# Side-chain replacements in a minibinder against a phage tail tube protein

The target was a phage tail tube protein from Novosphingobium, or possibly one domain of it.

Target sequence: MATDAIIGMGAAVSLDNASGTLTLLGEPITITLPNPQVADVEATHFGSPNRRREYIAGLIEDGEVTFGFNYVPGGPVDVLIMAAIEDGEARTMQVDIPRKGTTPYRFTFEVIVKGWEKAIPIDDRLTATLTARVTGPVTAAEVAP

Starting binder sequence: SNFLFQMYLQLMMFILDNLSPEGRKRFEEVAAEGKEKGLSNKEVFDRQDELLIELNPELKKQVEEKIDKFLKIYEKQIEEEEEKERNQ

Co-folded model of the target and the binder:
Amino acid sequence: MATDAIIGMGAAVSLDNASGTLTLLGEPITITLPNPQVADVEATHFGSPNRRREYIAGLIEDGEVTFGFNYVPGGPVDVLIMAAIEDGEARTMQVDIPRKGTTPYRFTFEVIVKGWEKAIPIDDRLTATLTARVTGPVTAAEVAP
Amino acid sequence: SNFLFQMYLQLMMFILDNLSPEGRKRFEEVAAEGKEKGLSNKEVFDRQDELLIELNPELKKQVEEKIDKFLKIYEKQIEEEEEKERNQ
């Protein structure tokens, strides 16, 4: 079946401000997700299963996250993200991903915010894309009831 | 790349959903301890992989199948992007 966790369908993303307070950025409207139901392709690039896991682990050490949001010019989210870009300091990000019938999983990790690209689609709905580099390990926890 | 990190989060969700509550707690404790000790993401991932084998070898097998599928999709997407650039 499709993955049980569809990022962008009810996920909540929060980012630390300069005072150490996590601020909700919102529910992202765009995320690129792999589709595990897509057909067999030959995995000639990788050797044993353990080698494949080492490859994934190596790639996530320099990982980058990209989230699209509805954009409110001059709002608190806009101000926060622009400040994060300006100072270039590491900030805590949390991503809460919902689960059916129970509390979300909360992923916590450090990022350096790299970009906040705004766009106006044909129908004049403002969007912006957050790009951030992951700079440390990801911790995960269930959100307590 | 955004694709690989999101794949990693989806794998984590799959693992955590299929572990017992006690297994999930142990899994989370490995990551928290790694952060405290300043371990790299790879080191934390490797420790969690060893724990997964201990906790649920059948789930470990299922995780490997998902990784294989994800990496095949990733490789195909890279090849398509490179071909597209060459044809411009």
């Amino acid at each position: 079946m499709a993955t049980d966790a569809i990022i962008g369908m009810g996920a909540a993303v929060s980012l630390d401000n300069a005072s150490g307070t996590l601020t909700l950025l919102g529910e992202p409207i765009t995320i690129t997700l792999p589709n595990p139901q897509v057909a067999d392709v030959e995995a000639t690039h990788f050797g044993s299963p353990n080698r494949r896991r080492e490859y994934i682990a190596g790639l996530i050490e320099d990982g980058e996250v990209t989230f699209g949001f509805n954009y409110v010019p001059g709002g608190p989210v806009d101000v926060l993200i622009m400040a994060a870009i300006e100072d270039g300091e590491a900030r805590t990000m949390q991503v809460d991903i919902p689960r059916k019938g129970t509390t979300p999983y909360r992923f916590t990790f450090e990022v350096i915010v790299k970009g906040w690209e705004k766009a106006i689609p044909i129908d004049d709905r403002l969007t912006a894309t957050l790009t951030a580099r992951v700079t440390g390990p990801v911790t995960a926890a269930e959100v307590a009831p | 790349s955004n694709f690989l990190f999101q794949m990693y989060l989806q794998l984590m969700m799959f693992i955590l959903d299929n572990l017992s509550p006690e297994g999930r707690k142990r899994f989370e404790e490995v990551a928290a301890e790694g952060k405290e000790k300043g371990l790299s993401n790879k080191e934390v991932f490797d420790r969690q992989d060893e724990l997964l084998i201990e906790l649920n070898p059948e789930l470990k097998k299922q995780v490997e199948e998902k990784i294989d599928k994800f990496l095949k999709i990733y490789e195909k997407q890279i090849e398509e992007e490179e071909e597209k650039e060459r044809n411009q």

All structures and binding outcomes described here came from computational prediction, and none was measured.

## Helix 4 of the binder

The first design carried E64D, replacing a binder glutamate that only grazed target Pro49 and Arg53. Under this replacement, predicted binding was essentially unaffected, and the starting design remained the running best. Asp64 kept the charge and just reached target Arg52, so one marginal contact had apparently been traded for another.

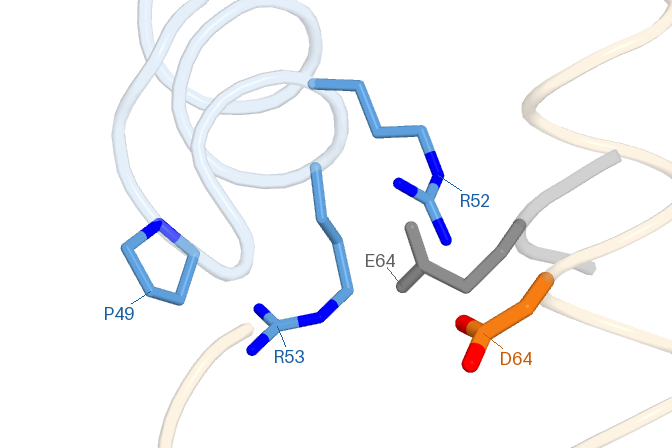
E64D near target Pro49, Arg52 and Arg53, with the old side chain gray, the new one orange and target residues blue. Here and below, any dashes link polar atoms that lie close in one sampled model; only those that persist from model to model count as bonds in the text.

K72R was made at binder Lys72, which had no stable contact with the target. The predicted outcome was no real change, and the replacement was dropped. Arg72 found no steady partner either.

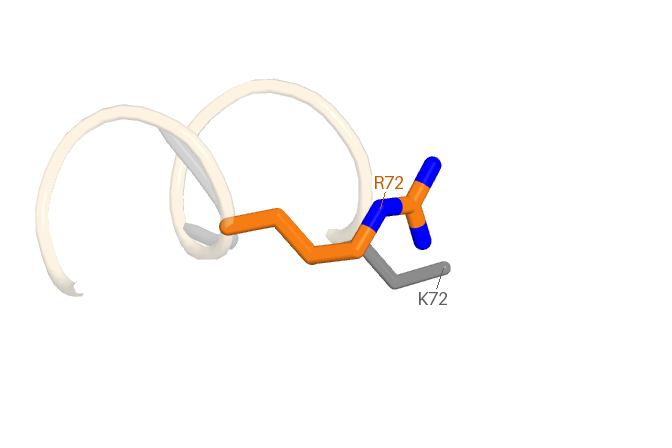
K72R, with the old binder laid onto the new pose and no target residue close enough to draw.

## The faces toward target Ile60 and Val138

Y8Q removed a helix 1 tyrosine that lay against target Ile60 and Val138. Following this replacement, the complex showed improved predicted binding and became the running best. The binder shifted, and Gln8 settled on target Leu59. Binder Met12 reached target Val138, binder Asp17 hydrogen-bonded to target Tyr105, and binder Glu64 paired with target Arg52. Removing the bulky ring may have permitted this reseating.

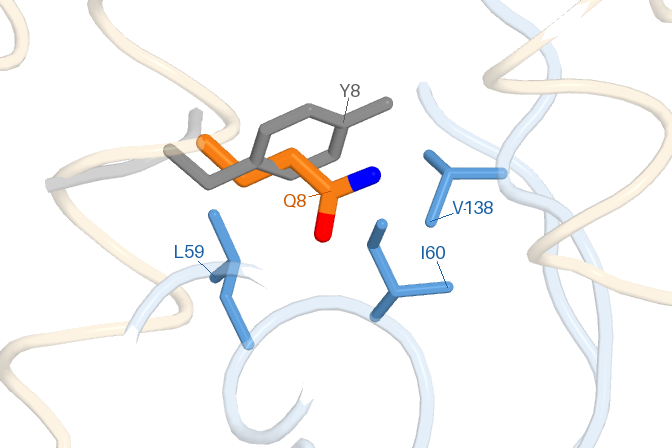
Y8Q with target Leu59, Ile60 and Val138.

N41Q lengthened a helix 3 asparagine resting on target Ile60, Gly136 and Pro137. With it in place, predicted binding stayed about level, and the design was set aside. Gln41 kept those contacts and added target Glu61, suggesting room for a longer amide but little benefit.

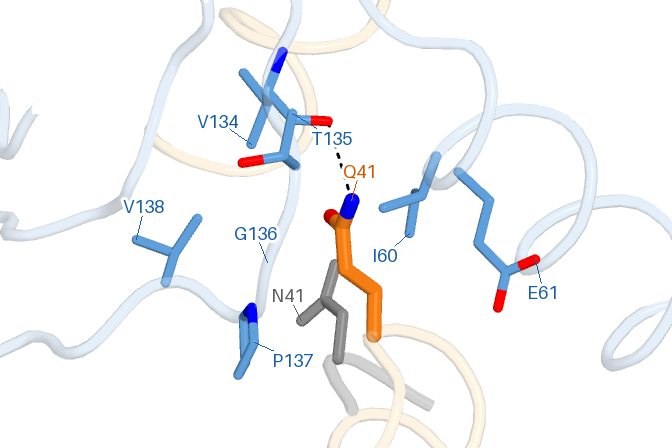
N41Q with target Ile60, Glu61, Gly136 and Pro137.

The next design combined M12L + F70L + K72Q + E75L. Binder Met12 had touched target Phe107 and Val138, Phe70 had covered target Pro34 and Pro36, and Lys72 and Glu75 had met target Phe46. Glu75 had also touched target Tyr55 and paired with Arg51. Under these replacements, predicted binding was largely unaffected, and none was kept. Leu12 extended its packing to target Ala140, whereas Leu70 and Gln72 lost contact and Leu75 retained only Phe46. Gains and losses may have cancelled.

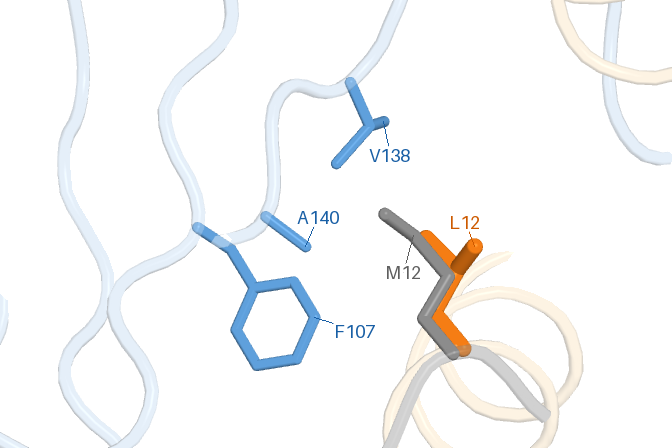
M12L with target Phe107, Val138 and Ala140.

## The N-terminal end of helix 1

F3V was made where binder Phe3 lay on target Pro34. The predicted outcome was a decline, so the running best stood. Val3 still reached the proline, but probably covered it less well than a flat aromatic ring. The salt bridge from binder Glu75 to target Arg51 also disappeared.

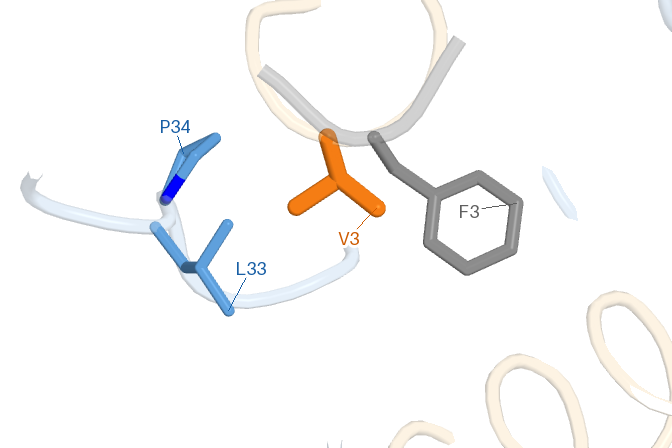
F3V with target Leu33 and Pro34.

S1Y + E64Q replaced binder Ser1, which brushed the target's Glu64, and the binder's own Glu64, which paired with target Arg52. Following these replacements, the complex showed greatly impaired predicted binding, and both were discarded. Tyr1 hydrogen-bonded to target Tyr55 and touched Leu59, neutral Gln64 lost the salt bridge, and the binder moved. Either the added bulk or the lost charge could have been responsible.

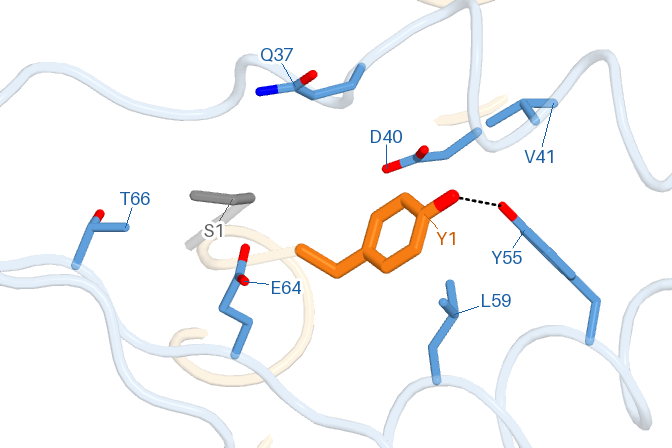
S1Y with target residues including Tyr55, Leu59 and Glu64.

Q6N shortened a binder glutamine in contact with target Leu33. With it in place, predicted binding rose, giving a new running best. Asn6 kept that contact and added a hydrogen bond to the backbone of target Thr32. The shorter side chain may have fitted more easily against this loop.

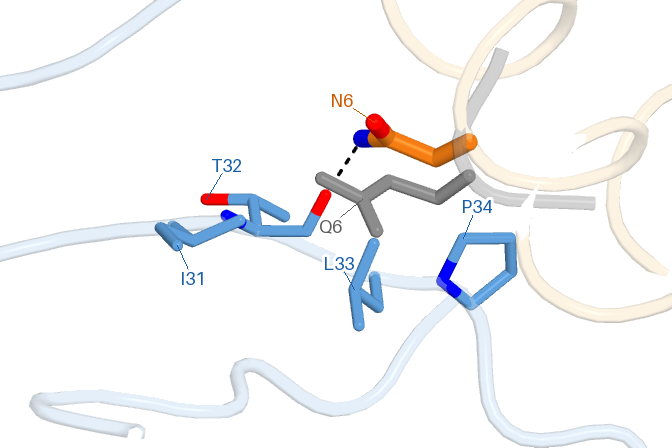
Q6N with target Ile31, Thr32, Leu33 and Pro34.

N6L then replaced that asparagine, with its contacts to target Thr32 and Leu33. Under this replacement, predicted binding was about the same, and Asn6 was retained. Leu6 gave up the hydrogen bond and nestled against target Ile7 and Leu33. Leucine and asparagine have similar shapes, so fit may have mattered more than polarity, or the new packing may have compensated.

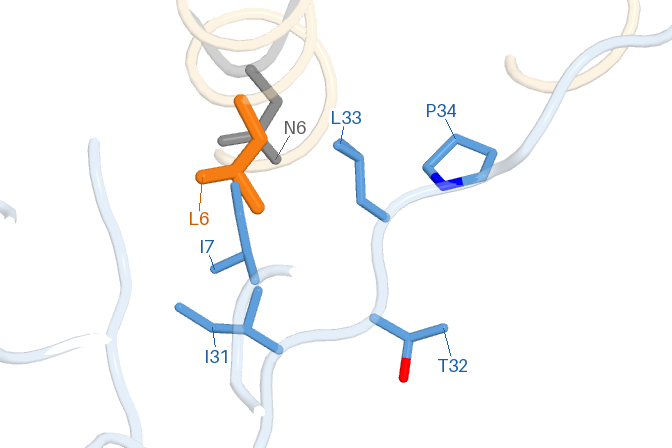
N6L with target Ile7, Thr32 and Leu33.

F3W enlarged the binder ring lying on target Pro34. The predicted outcome was a steep decline, and Phe3 was kept. Trp3 still touched the proline, but binder Gln10 lost its hydrogen bond to the Pro34 backbone, and binder Phe70 left target Pro36. The larger ring probably disturbed neighbouring contacts along this loop.

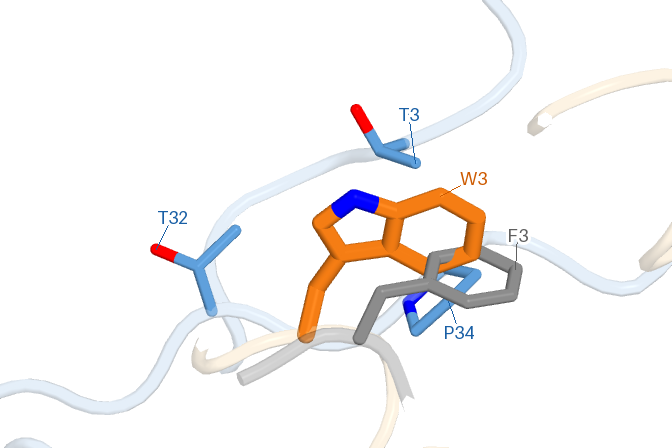
F3W with target Thr3, Thr32 and Pro34.

## Contacts around target Pro137, Pro34 and Glu142

N41I replaced binder Asn41, which at this stage hydrogen-bonded to the backbone of target Ile60 and touched Ile60, Gly136 and Pro137. Following this replacement, the complex showed severely impaired predicted binding, and the design was abandoned. Ile41 touched only Gly136. Since glutamine had been tolerated, the site seemed to prefer an amide to a hydrophobic side chain that branches near the backbone.

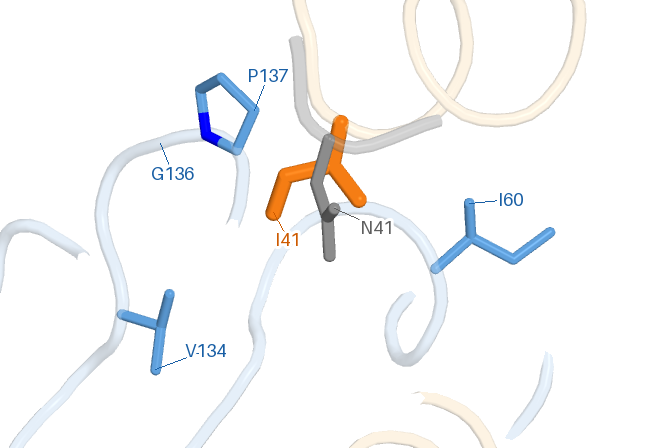
N41I with target Ile60, Gly136 and Pro137, the old binder laid onto the new pose.

F3V was tested again, now alongside Asn6, with binder Phe3 still resting on target Pro34. With valine in place, predicted binding fell sharply, and the running best was unchanged. The pose shifted, Val3 merely grazed target Leu33, and binder Gln10 and Phe70 both lost their hold on Pro34. Phenylalanine appeared to be the size that kept this group of contacts together.

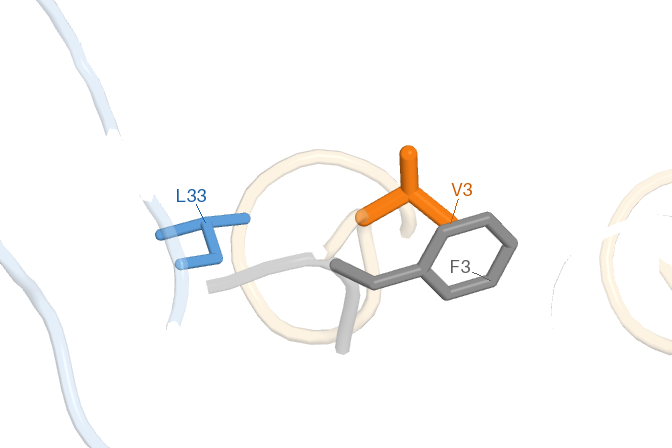
F3V with target Leu33, the old binder laid onto the new pose.

In M12R + I67V + K76T + E80A, binder Met12 had lain against target Phe107 and Val138, and binder Ile67 against target Ile56, while Lys76 and Glu80 had no steady partners. Under these replacements, predicted binding was much worse, and none was adopted. Arg12 kept the packing and hydrogen-bonded to the Val138 backbone, but the other new residues made no stable contact. A charge in a hydrophobic patch and the shortening at position 67 were both plausible causes.

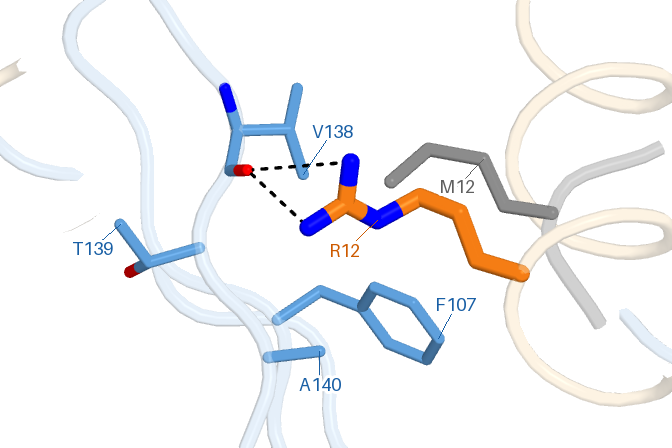
M12R with target Phe107, Val138, Thr139 and Ala140.

R24K + D49F changed binder Arg24, which formed a salt bridge with target Glu142, and binder Asp49, which by then lacked a steady partner. The predicted outcome was an improvement, and this design became the running best. Lys24 preserved the salt bridge, while Phe49 lay against target Arg53. Aromatic rings can pack favorably on arginine, but neither replacement was tested alone.

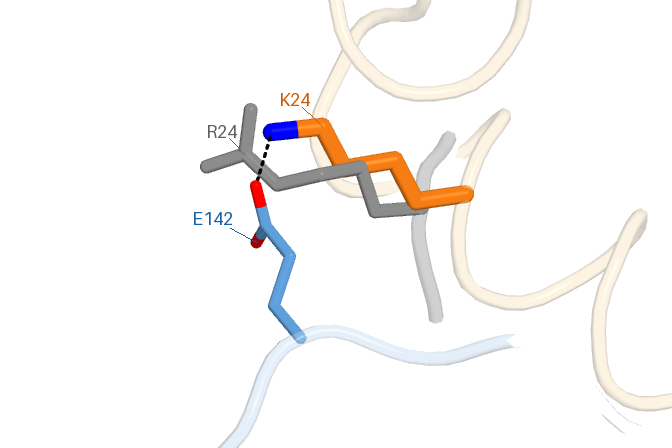
R24K with target Glu142.

## Helix 1 and its supporting helices

Q10A truncated binder Gln10, which touched target Leu33 and Pro34 and hydrogen-bonded to the Pro34 backbone. Following this replacement, the complex showed greatly impaired predicted binding, so Gln10 stayed. No reliable pose emerged from which to read new contacts. Alanine lacks both the reach and the amide, suggesting that glutamine had helped anchor the helix.

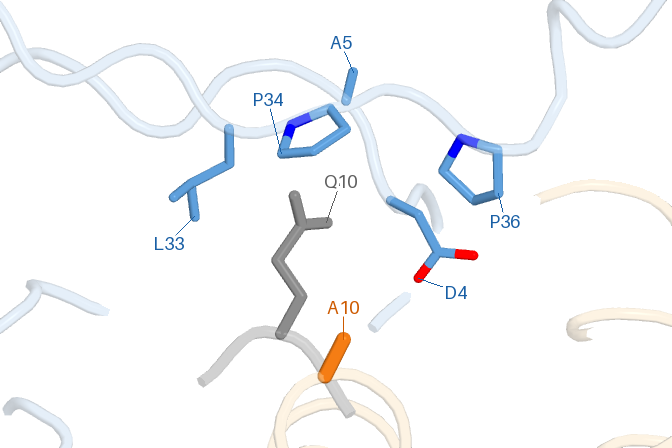
Q10A with target Leu33, Pro34 and Pro36, the variant laid onto the earlier design's pose.

The next design carried N2S + M7S + E28Q + F49L. Binder Asn2 had skimmed target Glu64, Val65 and Thr66, while binder Met7, Glu28 and Phe49 had touched target Ile56, Ala141 and Arg53, respectively. With these replacements in place, predicted binding rose, and all were carried into the running best. In a shifted pose, Ser2 met target Val65, Gln28 stayed on Ala141, and Leu49 only brushed Ile56. Ser7 hydrogen-bonded to target Tyr55, which also gained contacts with binder Leu4 and the Gln8 backbone. Smaller side chains may have let helix 1 settle against this tyrosine, although no single replacement could be credited.

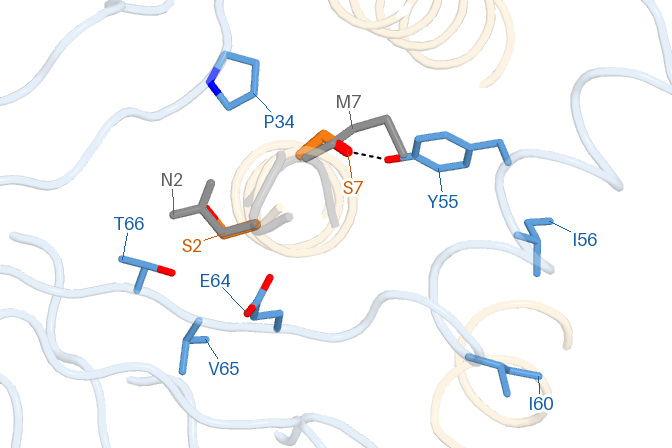
N2S and M7S with target residues including Tyr55, Ile56 and Val65.

In F5Y + Q10M + K69L + L71Q, binder Phe5 had sat among target Val65, Phe109, Val134 and Val138, and Gln10 had bonded to the target Pro34 backbone. Binder Lys69 had touched target Pro36, Ala39 and Ala43, and Leu71 had touched target Arg51 and Tyr55. Under these replacements, predicted binding was far worse, and none was kept. Tyr5 occupied the same pocket, Met10 touched target Leu33 and Pro34 without the hydrogen bond, Leu69 kept only Pro36, and Gln71 met target Arg52, Tyr55 and Ile56. The binder shifted, and Ser7 and Gln8 lost their bonds to Tyr55. A buried hydroxyl or the missing Gln10 amide might have contributed.

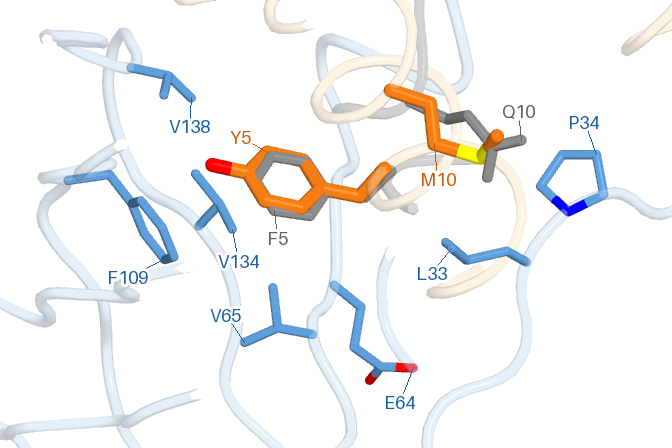
F5Y and Q10M with target Leu33, Pro34, Val65, Phe109, Val134 and Val138.

## The interface as a whole

The best design overall carried N2S + Q6N + M7S + Y8Q + R24K + E28Q + D49L. Its predicted binding was far better than that of the starting design, and its interface was modelled with confidence.

Final binder sequence: SSFLFNSQLQLMMFILDNLSPEGKKRFQEVAAEGKEKGLSNKEVFDRQLELLIELNPELKKQVEEKIDKFLKIYEKQIEEEEEKERNQ

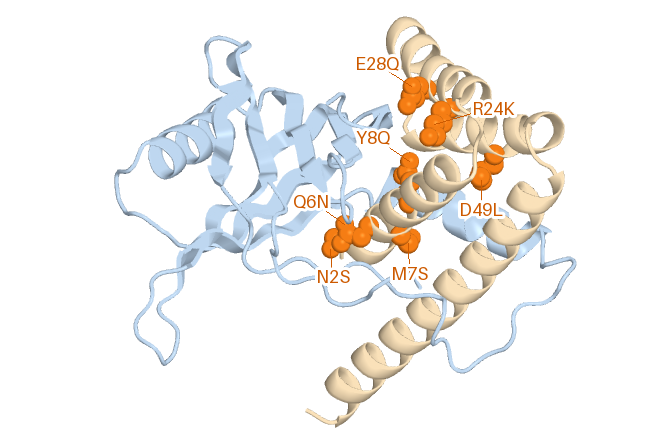
The final complex, with the target pale blue, the binder pale orange and side chains that differ from the start as orange spheres.

The predictions favored an interface centred on binder helix 1. Its hydrophobic side chains were Phe5, in the pocket of target Val65, Phe109, Val134 and Val138, and Leu9, Met12, Met13 and Leu16, along the surface around target Phe107 and Tyr105. At the target's Thr32–Pro34 loop, they favored phenylalanine at binder position 3, asparagine or leucine at 6, and glutamine at 10. Glutamine was preferred to tyrosine at 8, and an amide to isoleucine at 41. The best model also had binder Ser7 bonded to target Tyr55 and binder Lys24 paired with target Glu142, though neither contribution was isolated.

The predictions argued against valine or tryptophan at binder position 3, alanine at 10 and isoleucine at 41. Tyrosine at 1 or 5, methionine at 10 and arginine at 12 warranted caution, but appeared only in combinations. Conservative replacements at weakly engaged helix 4 positions offered no predicted gain.